The target is a DUF4873 domain-containing protein from Nocardia, possibly a single domain of it.

Target sequence: MRPNRHSPGGVAVVAARPSAPIVAATLRRNGFRDLTVLGSTRLAGDRPPPAVHTMDFDGAHDLWRLRSDDGTTTASVVILADADLDPRRIAGVGADLHTLLADGRVAHLGTAMHEMPNLFWTHSPAGANWPHYPVHARAEYAARCIAAMHRAGCTRIQVRRAVQHESARRWAADPRPGRRLPRPDRDHFDTTVAAERAPAYEYAGPAVLDAPGAELAVTVALNGHPDPIDGRYHWYGRLTSAEAGRLPDPGRGAVSLRVPGGEPAPGRLQERDPWGNLRIAGIGRPPFPLADNGIH

Starting minibinder: MYKKPTKKAKRVMKRVVREALRRGDITESEERKLISLIDKGDGRGFFYFYERSDFKRRTKRYLDYLYSRYFLR

Folding the sequences together gives this model.
């Protein structure tokens, strides 16, 4: 047996034996041909699926890591059917499933949860009072969500917290059995790529730091915001230099910072952050150009 | 070294965090952790938390501002 560890765009189905063929067939009808099927129980036969006991979401790569006795498999999306997994061993972004269930969380349409990106249910967890749509309907809904994520060129899909909350409220108020799920609404989900989660900067690039007794070429990453307390524009960021030993100590006099094409802006050096970056801050006009219409 | 945010500064920082939750940019668990770090005045913990998290760019940008403005000396 070879786990499909090198297929980062793949879909995994984690299911008990009777459910796996139904879910897999539905996904294949909806265009998903490269499926990995995993179980929660080792079954007799020539090639039983591995028994998954632990699932952890890798937020840096937007992948689920699925651990079994046979090793670890990765998948970009997991369809979780009637597999008998311990909710404490299903860890999404920031919380495990046990914590979410203990908080009374109800999956959006019985299919998806905020804090559990790239994870869809075709069966409700044991003891959960979730909307109970047919297995094939939930599998089809999941397939459409995955397809929408792929068409958007994204690596992560997650139901929005407010959408899940409203879905739960409606279910509590009118718990009627559903026959069909609607088509997924794009506005109900957040879709992203991992790169979009890095900080954005107003300016990143070369600069000149003018300090007492020195003029240094530096590399900076700068932002700015109006401050709600003093009503003034504050700019701030990180700087590095190949000549970091020549940088003045924080608090030793005024400095100014200039970027290409800009005017010098007065500032001060701050303490290093825990990654060791020297920080700089200033008040008033920043060294980088401001957007029209609003920045003083 | 870190400064202790004033009561007014803490109120401002918490408003930013609560708005991020309302937009769906952070989870309830992440909100609770950020609020706790703000209440403790824990600038180092606040920095590590948002730097290691997979927040959207605008959320990281706002949290980095709070760090620079209200925690970092």
């Amino acid at each position: 047996m070879r786990p499909n560890r090198h297929s980062p765009g793949g879909v995994a189905v984690v299911a008990a034996r009777p459910s796996a063929p139904i879910v897999a067939a539905t996904l294949r009808r909806n265009g998903f041909r490269d499926l990995t099927v995993l179980g929660s129980t080792r079954l007799a036969g020539d090639r039983p699926p591995p028994a998954v006991h632990t699932m952890d979401f890798d937020g840096a790569h937007d992948l689920w890591r699925l651990r079994s006795d046979d090793g670890t498999t990765t998948a970009s999306v997991v369809i979780l059917a009637d597999a008998d997994l311990d909710p404490r061993r299903i860890a999404g972004v920031g919380a495990d499933l046990h914590t979410l269930l203990a908080d009374g969380r109800v999956a959006h349409l019985g299919t998806a949860m905020h804090e559990m990106p790239n994870l869809f249910w075709t069966h409700s967890p044991a003891g959960a009072n979730w909307p109970h749509y047919p297995v094939h309907a939930r599998a089809e809904y999941a397939a459409r969500c995955i397809a929408a994520m792929h068409r958007a060129g994204c690596t992560r899909i997650q139901v929005r917290r407010a959408v899940q909350h409203e879905s739960a409220r409606r279910w509590a108020a009118d718990p009627r059995p559903g026959r069909r799920l609607p088509r997924p609404d794009r506005d109900h989900f957040d879709t992203t790529v991992a790169a979009e989660r890095a900080p954005a900067y107003e300016y990143a690039g070369p600069a000149v730091l003018d300090a007492p007794g020195a003029e240094l070429a530096v590399t900076v990453a700068l932002n700015g915001h109006p401050d709600p307390i003093d009503g003034r524009y504050h700019w701030y960021g990180r700087l590095t230099s190949a000549e970091a030993g020549r940088l003045p100590d924080p608090g030793r006099g005024a400095v100014s910072l200039r970027v290409p094409g800009g005017e010098p802006a007065p500032g001060r050096l701050q303490e290093r952050d825990p990654w060791g970056n020297l920080r700089i801050a200033g008040i008033g006009r920043p060294p980088f150009p401001l957007a029209d219409n609003g920045i003083h | 070294m870190y400064k202790k945010p004033t009561k007014k500064a803490k109120r401002v920082m918490k408003r930013v965090v609560r708005e991020a939750l309302r937009r769906g940019d952070i989870t309830e668990s992440e909100e609770r952790k950020l609020i706790s770090l703000i209440d403790k005045g824990d600038g180092r913990g606040f920095f590590y938390f948002y730097e290691r998290s997979d927040f959207k760019r605008r959320t990281k940008r706002y949290l980095d501002y709070l760090y620079s403005r209200y925690f970092l000396r």

All structures here are computed, and every verdict on binding comes from a predicted score for the interface, not from a measurement.

## Mutant 1: D54N and L72E

The mutant carrying D54N and L72E was far inferior to the starting design by the score, and no reliable pose emerged. The binder's Asp54 had no stable contact, whereas its Leu72 lay against the target's Gln270, Glu271 and Arg279. Placing a carboxylate near Glu271 may have been costly, although neither substitution was tested alone.

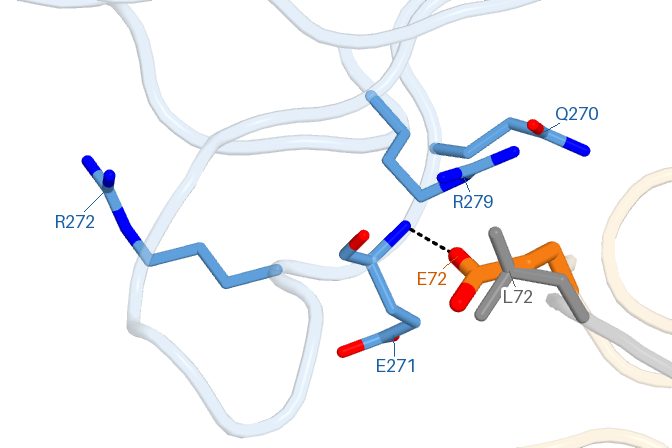
L72E beside the target's Gln270, Glu271 and Arg279, with the old side chain gray, the new one orange and target residues blue. Each close-up shows one of several predicted models, with close polar atoms joined by dashes; a bond that most other predictions lack is treated as absent in the text.

## Mutant 2: V12L and D54F

V12L with D54F was expected to reduce affinity. In binder helix 1, Val12 had rested on the target's Pro228 and Ile229; leucine kept only Ile229, and Phe54 found no steady partner. The binder's Lys8 also left Ile229, and its Tyr70 lost a hydrogen bond to the target's Asp227. The longer leucine may have fitted this loop less well.

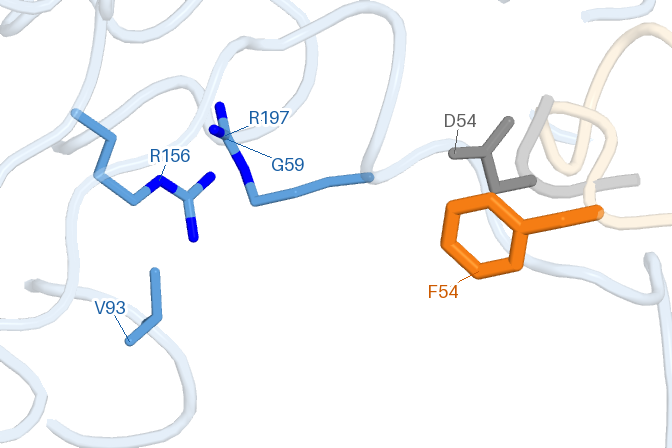
D54F with the target's Val93, Arg156 and Arg197.

## Mutant 3: D64Y

D64Y was expected to reduce affinity sharply. Asp64, in binder helix 4, had formed a salt bridge with the target's Arg279. The mutant could not be placed with confidence, plausibly because tyrosine both removed the charge and added bulk.

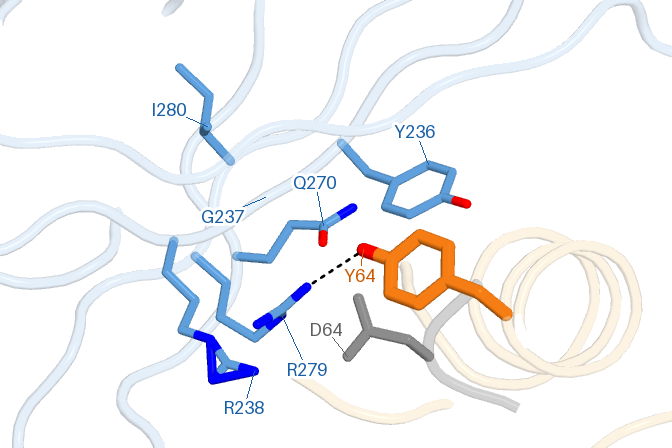
D64Y among the target's Tyr236, Arg238, Gln270 and Arg279.

## Mutant 4: R22L and D64I

Pairing R22L with D64I gave a mutant inferior by the score. Binder position 22 had no lasting contact in either form. Ile64 still touched the target's Arg279 but could not pair with its charge, and the binder's Arg61 lost hydrogen bonds to the target's Asn223 and Tyr236. Together with D64Y, this suggested a preference for an acid at position 64.

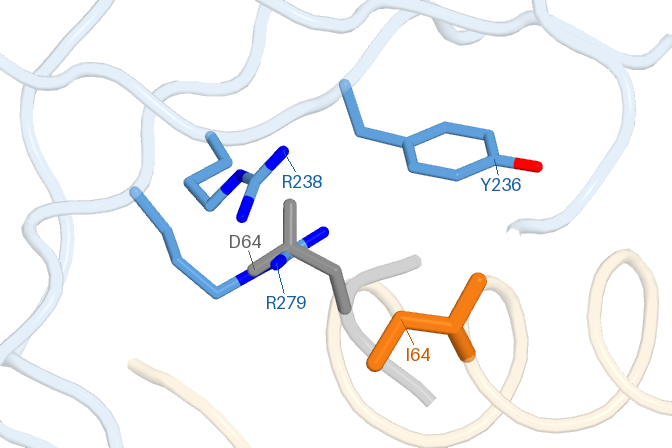
D64I near the target's Tyr236, Arg238 and Arg279.

## Mutant 5: R69Y

By the score, R69Y was inferior to the running best, still the starting design. Arg69, in binder helix 4, had formed salt bridges with the target's Asp227 and Asp230 while lying against His234. Tyrosine retained only His234, so this acidic loop probably favored a positive partner over an aromatic ring.

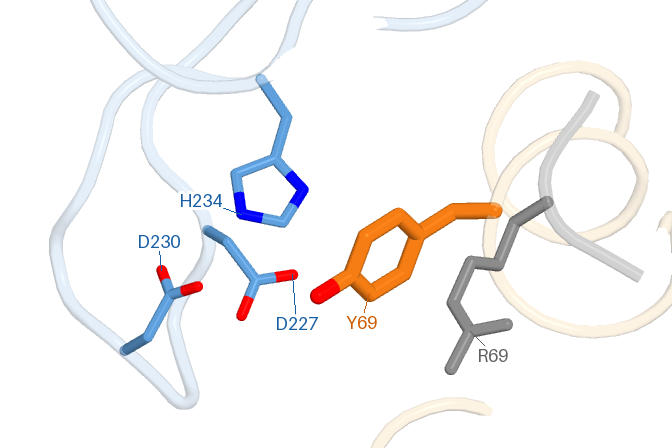
R69Y with the target's Asp227, Asp230 and His234.

## Mutant 6: R61Y

R61Y was expected to reduce affinity. The binder's Arg61 had tied helix 4 to the target's strands through a salt bridge with Glu202, a hydrogen bond to Asn223 and a backbone hydrogen bond to Tyr236. Tyrosine merely grazed Ala200 and Tyr236, and the binder moved. The ring apparently could not replace arginine's reach and charge.

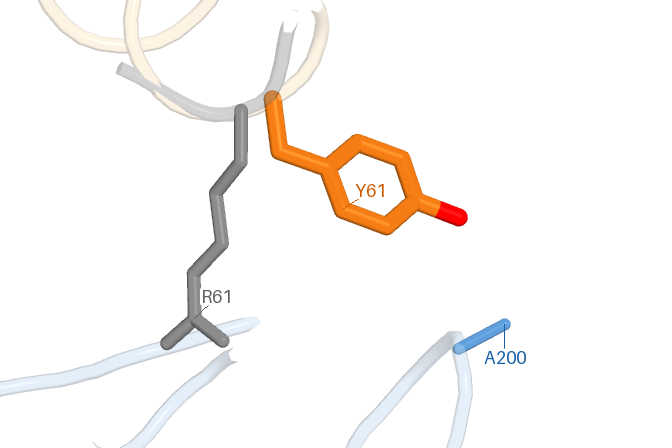
R61Y near the target's Ala200, with the old binder overlaid on the new pose.

## Mutant 7: K60P

The K60P mutant was inferior by the score. Lys60 had no stable target contact, while proline touched the target's Glu196. The binder repositioned, gaining helix 1 contacts with the target's Arg151 and Gly153 but breaking the salt bridge from its Arg61 to Glu202. Proline lacks a backbone amide hydrogen and may have distorted helix 4.

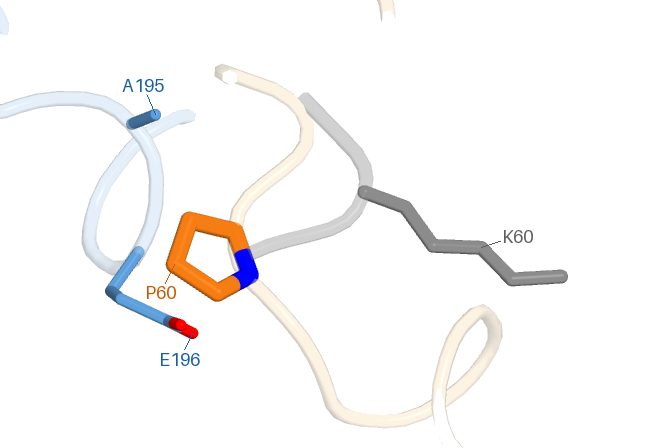
K60P beside the target's Ala195 and Glu196, with the old binder overlaid on the new pose.

## Mutant 8: L21I, D54A and R57N

Together, L21I, D54A and R57N were expected to reduce affinity. The binder's Arg57 had lain along the target's Arg197, Ala198 and Ala200, hydrogen bonding to the Ala198 backbone; the shorter asparagine held none of these. Binder position 21 stayed out of contact, and Ala54 only brushed the target's Arg160 and Asp190 in an altered pose. Losing Arg57 may have contributed, but its effect was not isolated.

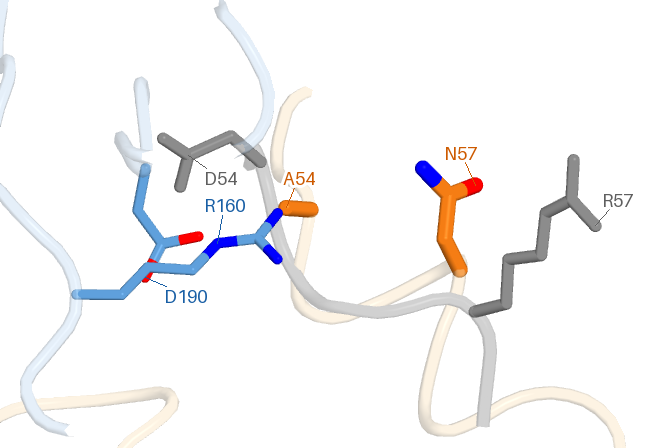
R57N and D54A with the target's Arg160 and Asp190, the old binder overlaid on the new pose.

## Mutant 9: D54Y and Y67F

The mutant with D54Y and Y67F was superior by the score and became the running best. In binder helix 4, Phe67 kept tyrosine's contacts with the target's Asp273 and Arg279 and added Pro274, while Tyr54 just skimmed Arg160. The binder's Tyr2 also settled against the target's Glu271 and Pro274 and hydrogen bonded to the Arg272 backbone. Better packing around this loop may explain the gain, though neither substitution could be credited alone.

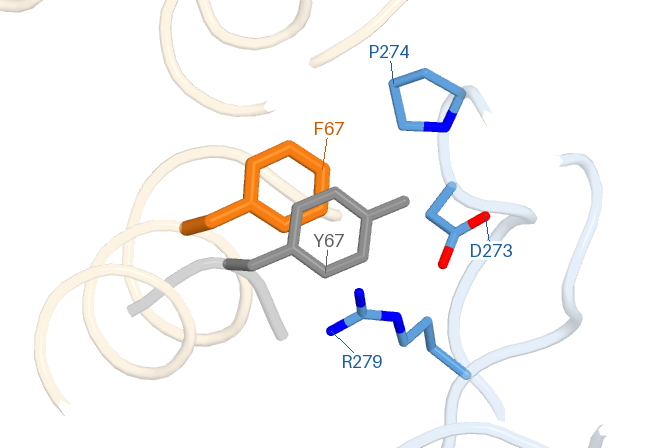
Y67F with the target's Asp273, Pro274 and Arg279.

## Mutant 10: Y2Q, Y70F and R73S

Combining Y2Q, Y70F and R73S was expected to reduce affinity relative to the new running best. The binder's Gln2 kept only a faint contact with the target's Glu271, giving up tyrosine's hold on Arg272 through Pro274. Its Phe70 still met Ile229 but lacked the hydroxyl that had bonded to Asp227, and its Ser73 lost the backbone hydrogen bonds to Glu271. The pose changed, and any of these losses could have mattered.

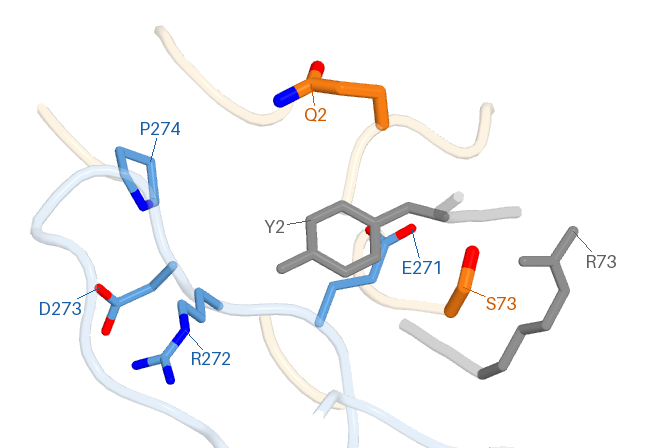
R73S and Y2Q along the target's Glu271, Arg272, Asp273 and Pro274.

## Mutant 11: S68D

S68D was far inferior by the score. In binder helix 4, aspartate kept serine's contact with the target's Tyr236 and its backbone hydrogen bond to Gln270, but exchanged the side-chain bond to Gln270 for a salt bridge with Arg279. The binder shifted, and its Arg73 lost a backbone pairing with the target's Glu271. The site apparently suited a small neutral hydroxyl better than a charge, even a paired one.

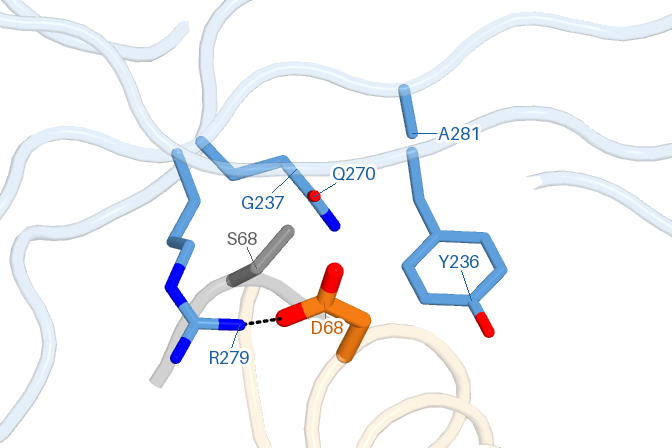
S68D among the target's Tyr236, Gln270, Arg279 and Ala281.

## Mutant 12: V12D, E28Q and F67W

V12D, E28Q and F67W together were expected to reduce affinity greatly, and the model found no trustworthy pose. The binder's Glu28 had no regular partner. V12D put a charge where valine had met the target's nonpolar Pro228 and Ile229, and F67W enlarged a ring lying against Asp273, Pro274 and Arg279. Either could have disrupted the fit.

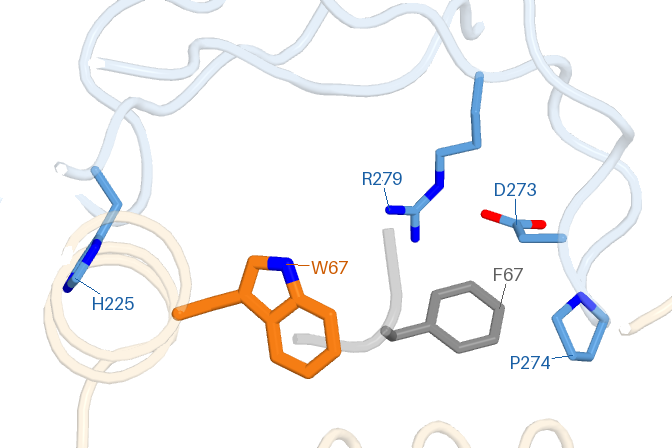
F67W near the target's Asp273, Pro274 and Arg279, with the mutant overlaid on the earlier pose.

## Mutant 13: E19D, Y48L and Y62H

The combination of E19D, Y48L and Y62H was expected to enhance affinity, and all were carried forward. In binder helix 3, Leu48 touched the target's Pro274 and Trp275, whereas tyrosine in the running best had reached only Pro274. In helix 4, His62 preserved the packing against the target's His225 and added a hydrogen bond to it. Binder position 19 remained without a partner. The nonpolar fit and the new bond were both plausible contributors.

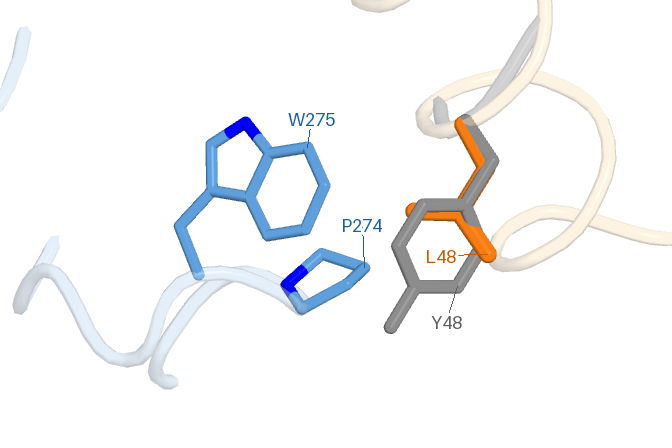
Y48L against the target's Pro274 and Trp275, with the old binder overlaid on the new pose.

## Mutant 14: T27E

With T27E added, the mutant was superior by the score and took over as the running best. Thr27, in a binder loop, had only brushed the target's Asp187, and glutamate made no persistent contact. The pose shifted, and the binder's Arg57 lost its hydrogen bond to the target's Ala198, suggesting that bond was dispensable. The contacts did not explain the gain.

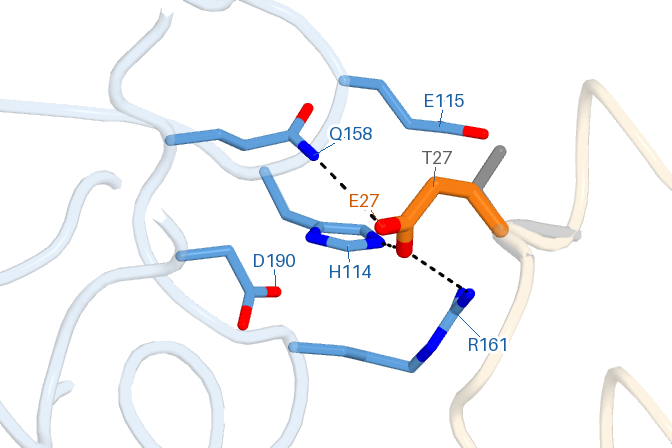
T27E with the target's His114, Gln158 and Arg161, the old binder overlaid on the new pose.

## Mutant 15: F67Y and R69Q

F67Y with R69Q was far inferior by the score. The binder's Tyr67 touched the target's Asp273 and Arg279, as phenylalanine had. Its Gln69 hydrogen bonded to Asp227 and His234 but gave up arginine's salt bridges with Asp227 and Asp230. The binder moved, and its Tyr2 left the target's Glu271, Arg272 and Pro274. Lost charge pairing would fit with R69Y, although the restored hydroxyl at position 67 may also have contributed.

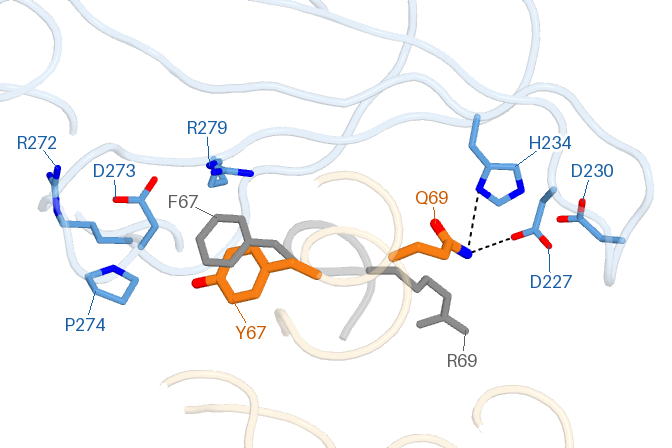
R69Q and F67Y with the target's Asp227, Asp230, His234, Asp273 and Arg279.

## Mutant 16: R73L

R73L was expected to reduce affinity. In the running best, the binder's terminal Arg73 formed a salt bridge with the target's Glu271 and backbone hydrogen bonds to Arg268 and Glu271. In a shifted pose, leucine kept packing and backbone bonding with Glu271, but lost the salt bridge and the Arg268 bond. A positive charge therefore seemed useful here.

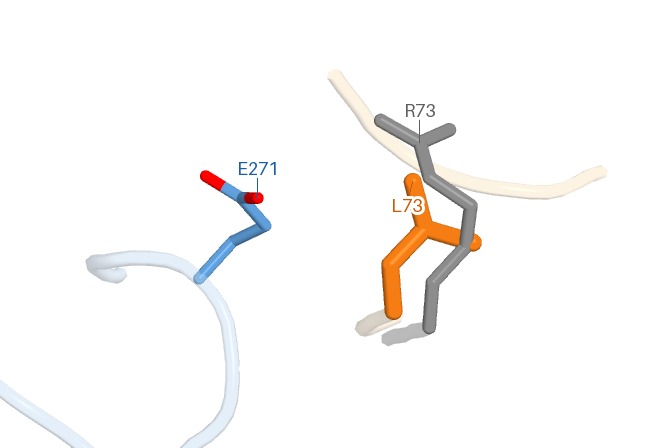
R73L beside the target's Glu271, with the old binder overlaid on the new pose.

## Mutant 17: R61F

By the score, R61F was far inferior to the running best. Phenylalanine lay against the target's Ala200 and Tyr201, abandoning arginine's bonds to Glu202, Asn223 and Tyr236. As the binder moved, its His62 lost the hydrogen bond to the target's His225. Like R61Y, this suggested that aromatic packing could not replace the polar network.

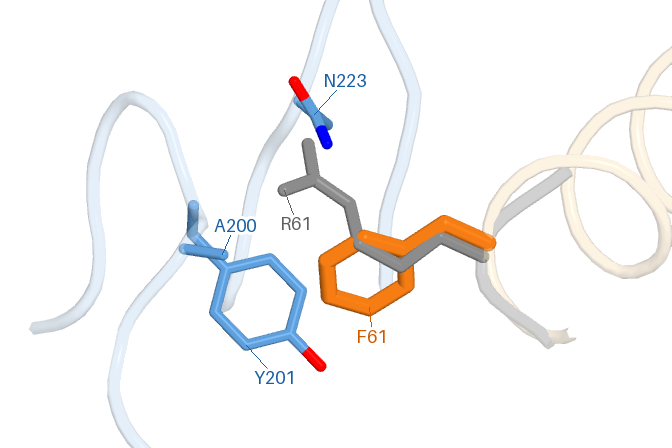
R61F with the target's Ala200, Tyr201 and Asn223, the old binder overlaid on the new pose.

## The resulting design

Mutant 14 was the best overall, carrying E19D, T27E, Y48L, D54Y, Y62H and Y67F. It was far superior to the start by the score, and its interface was predicted with confidence.

Final sequence: MYKKPTKKAKRVMKRVVRDALRRGDIEESEERKLISLIDKGDGRGFFLFYERSYFKRRTKRHLDYLFSRYFLR

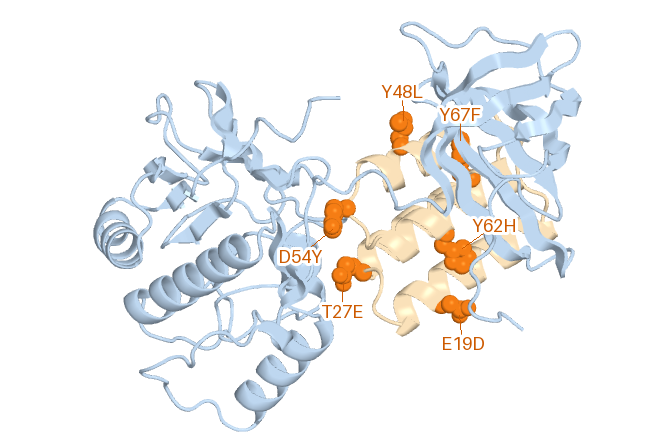
The final complex, with the target pale blue, the binder pale orange and side chains that differ from the start shown as orange spheres.

## What the predictions favored

Binder helix 4 carried most of the interface, and the predictions favored complementary charges along it: Arg61 for the target's Glu202, Asp64 for Arg238 and Arg279, and Arg69 for Asp227 and Asp230. The terminal Arg73 similarly matched Glu271. Position 68 favored a small, neutral serine for the target's Gln270. The binder's Tyr65 and Tyr70 hydrogen bonded to Asp227, and its His62 to His225, though none was varied alone.

Around this core, the best model covered the target's Pro274 and Trp275 loop with the binder's Tyr2, Phe47, Leu48 and Phe67, while its Glu51 paired with the target's Arg238. The binder's Val12 sat on Pro228 and Ile229, and its Leu72 on Gln270 and Arg279. Evidence for these packing positions came only from combined substitutions or modelled contacts.

The predictions disfavored aromatics at binder positions 61, 64 and 69, proline at 60, aspartate at 68 and leucine at 73. Acids at 12 or 72 and tryptophan at 67 were also suspect, though never isolated. New contacts generally did not compensate for breaking the existing polar network.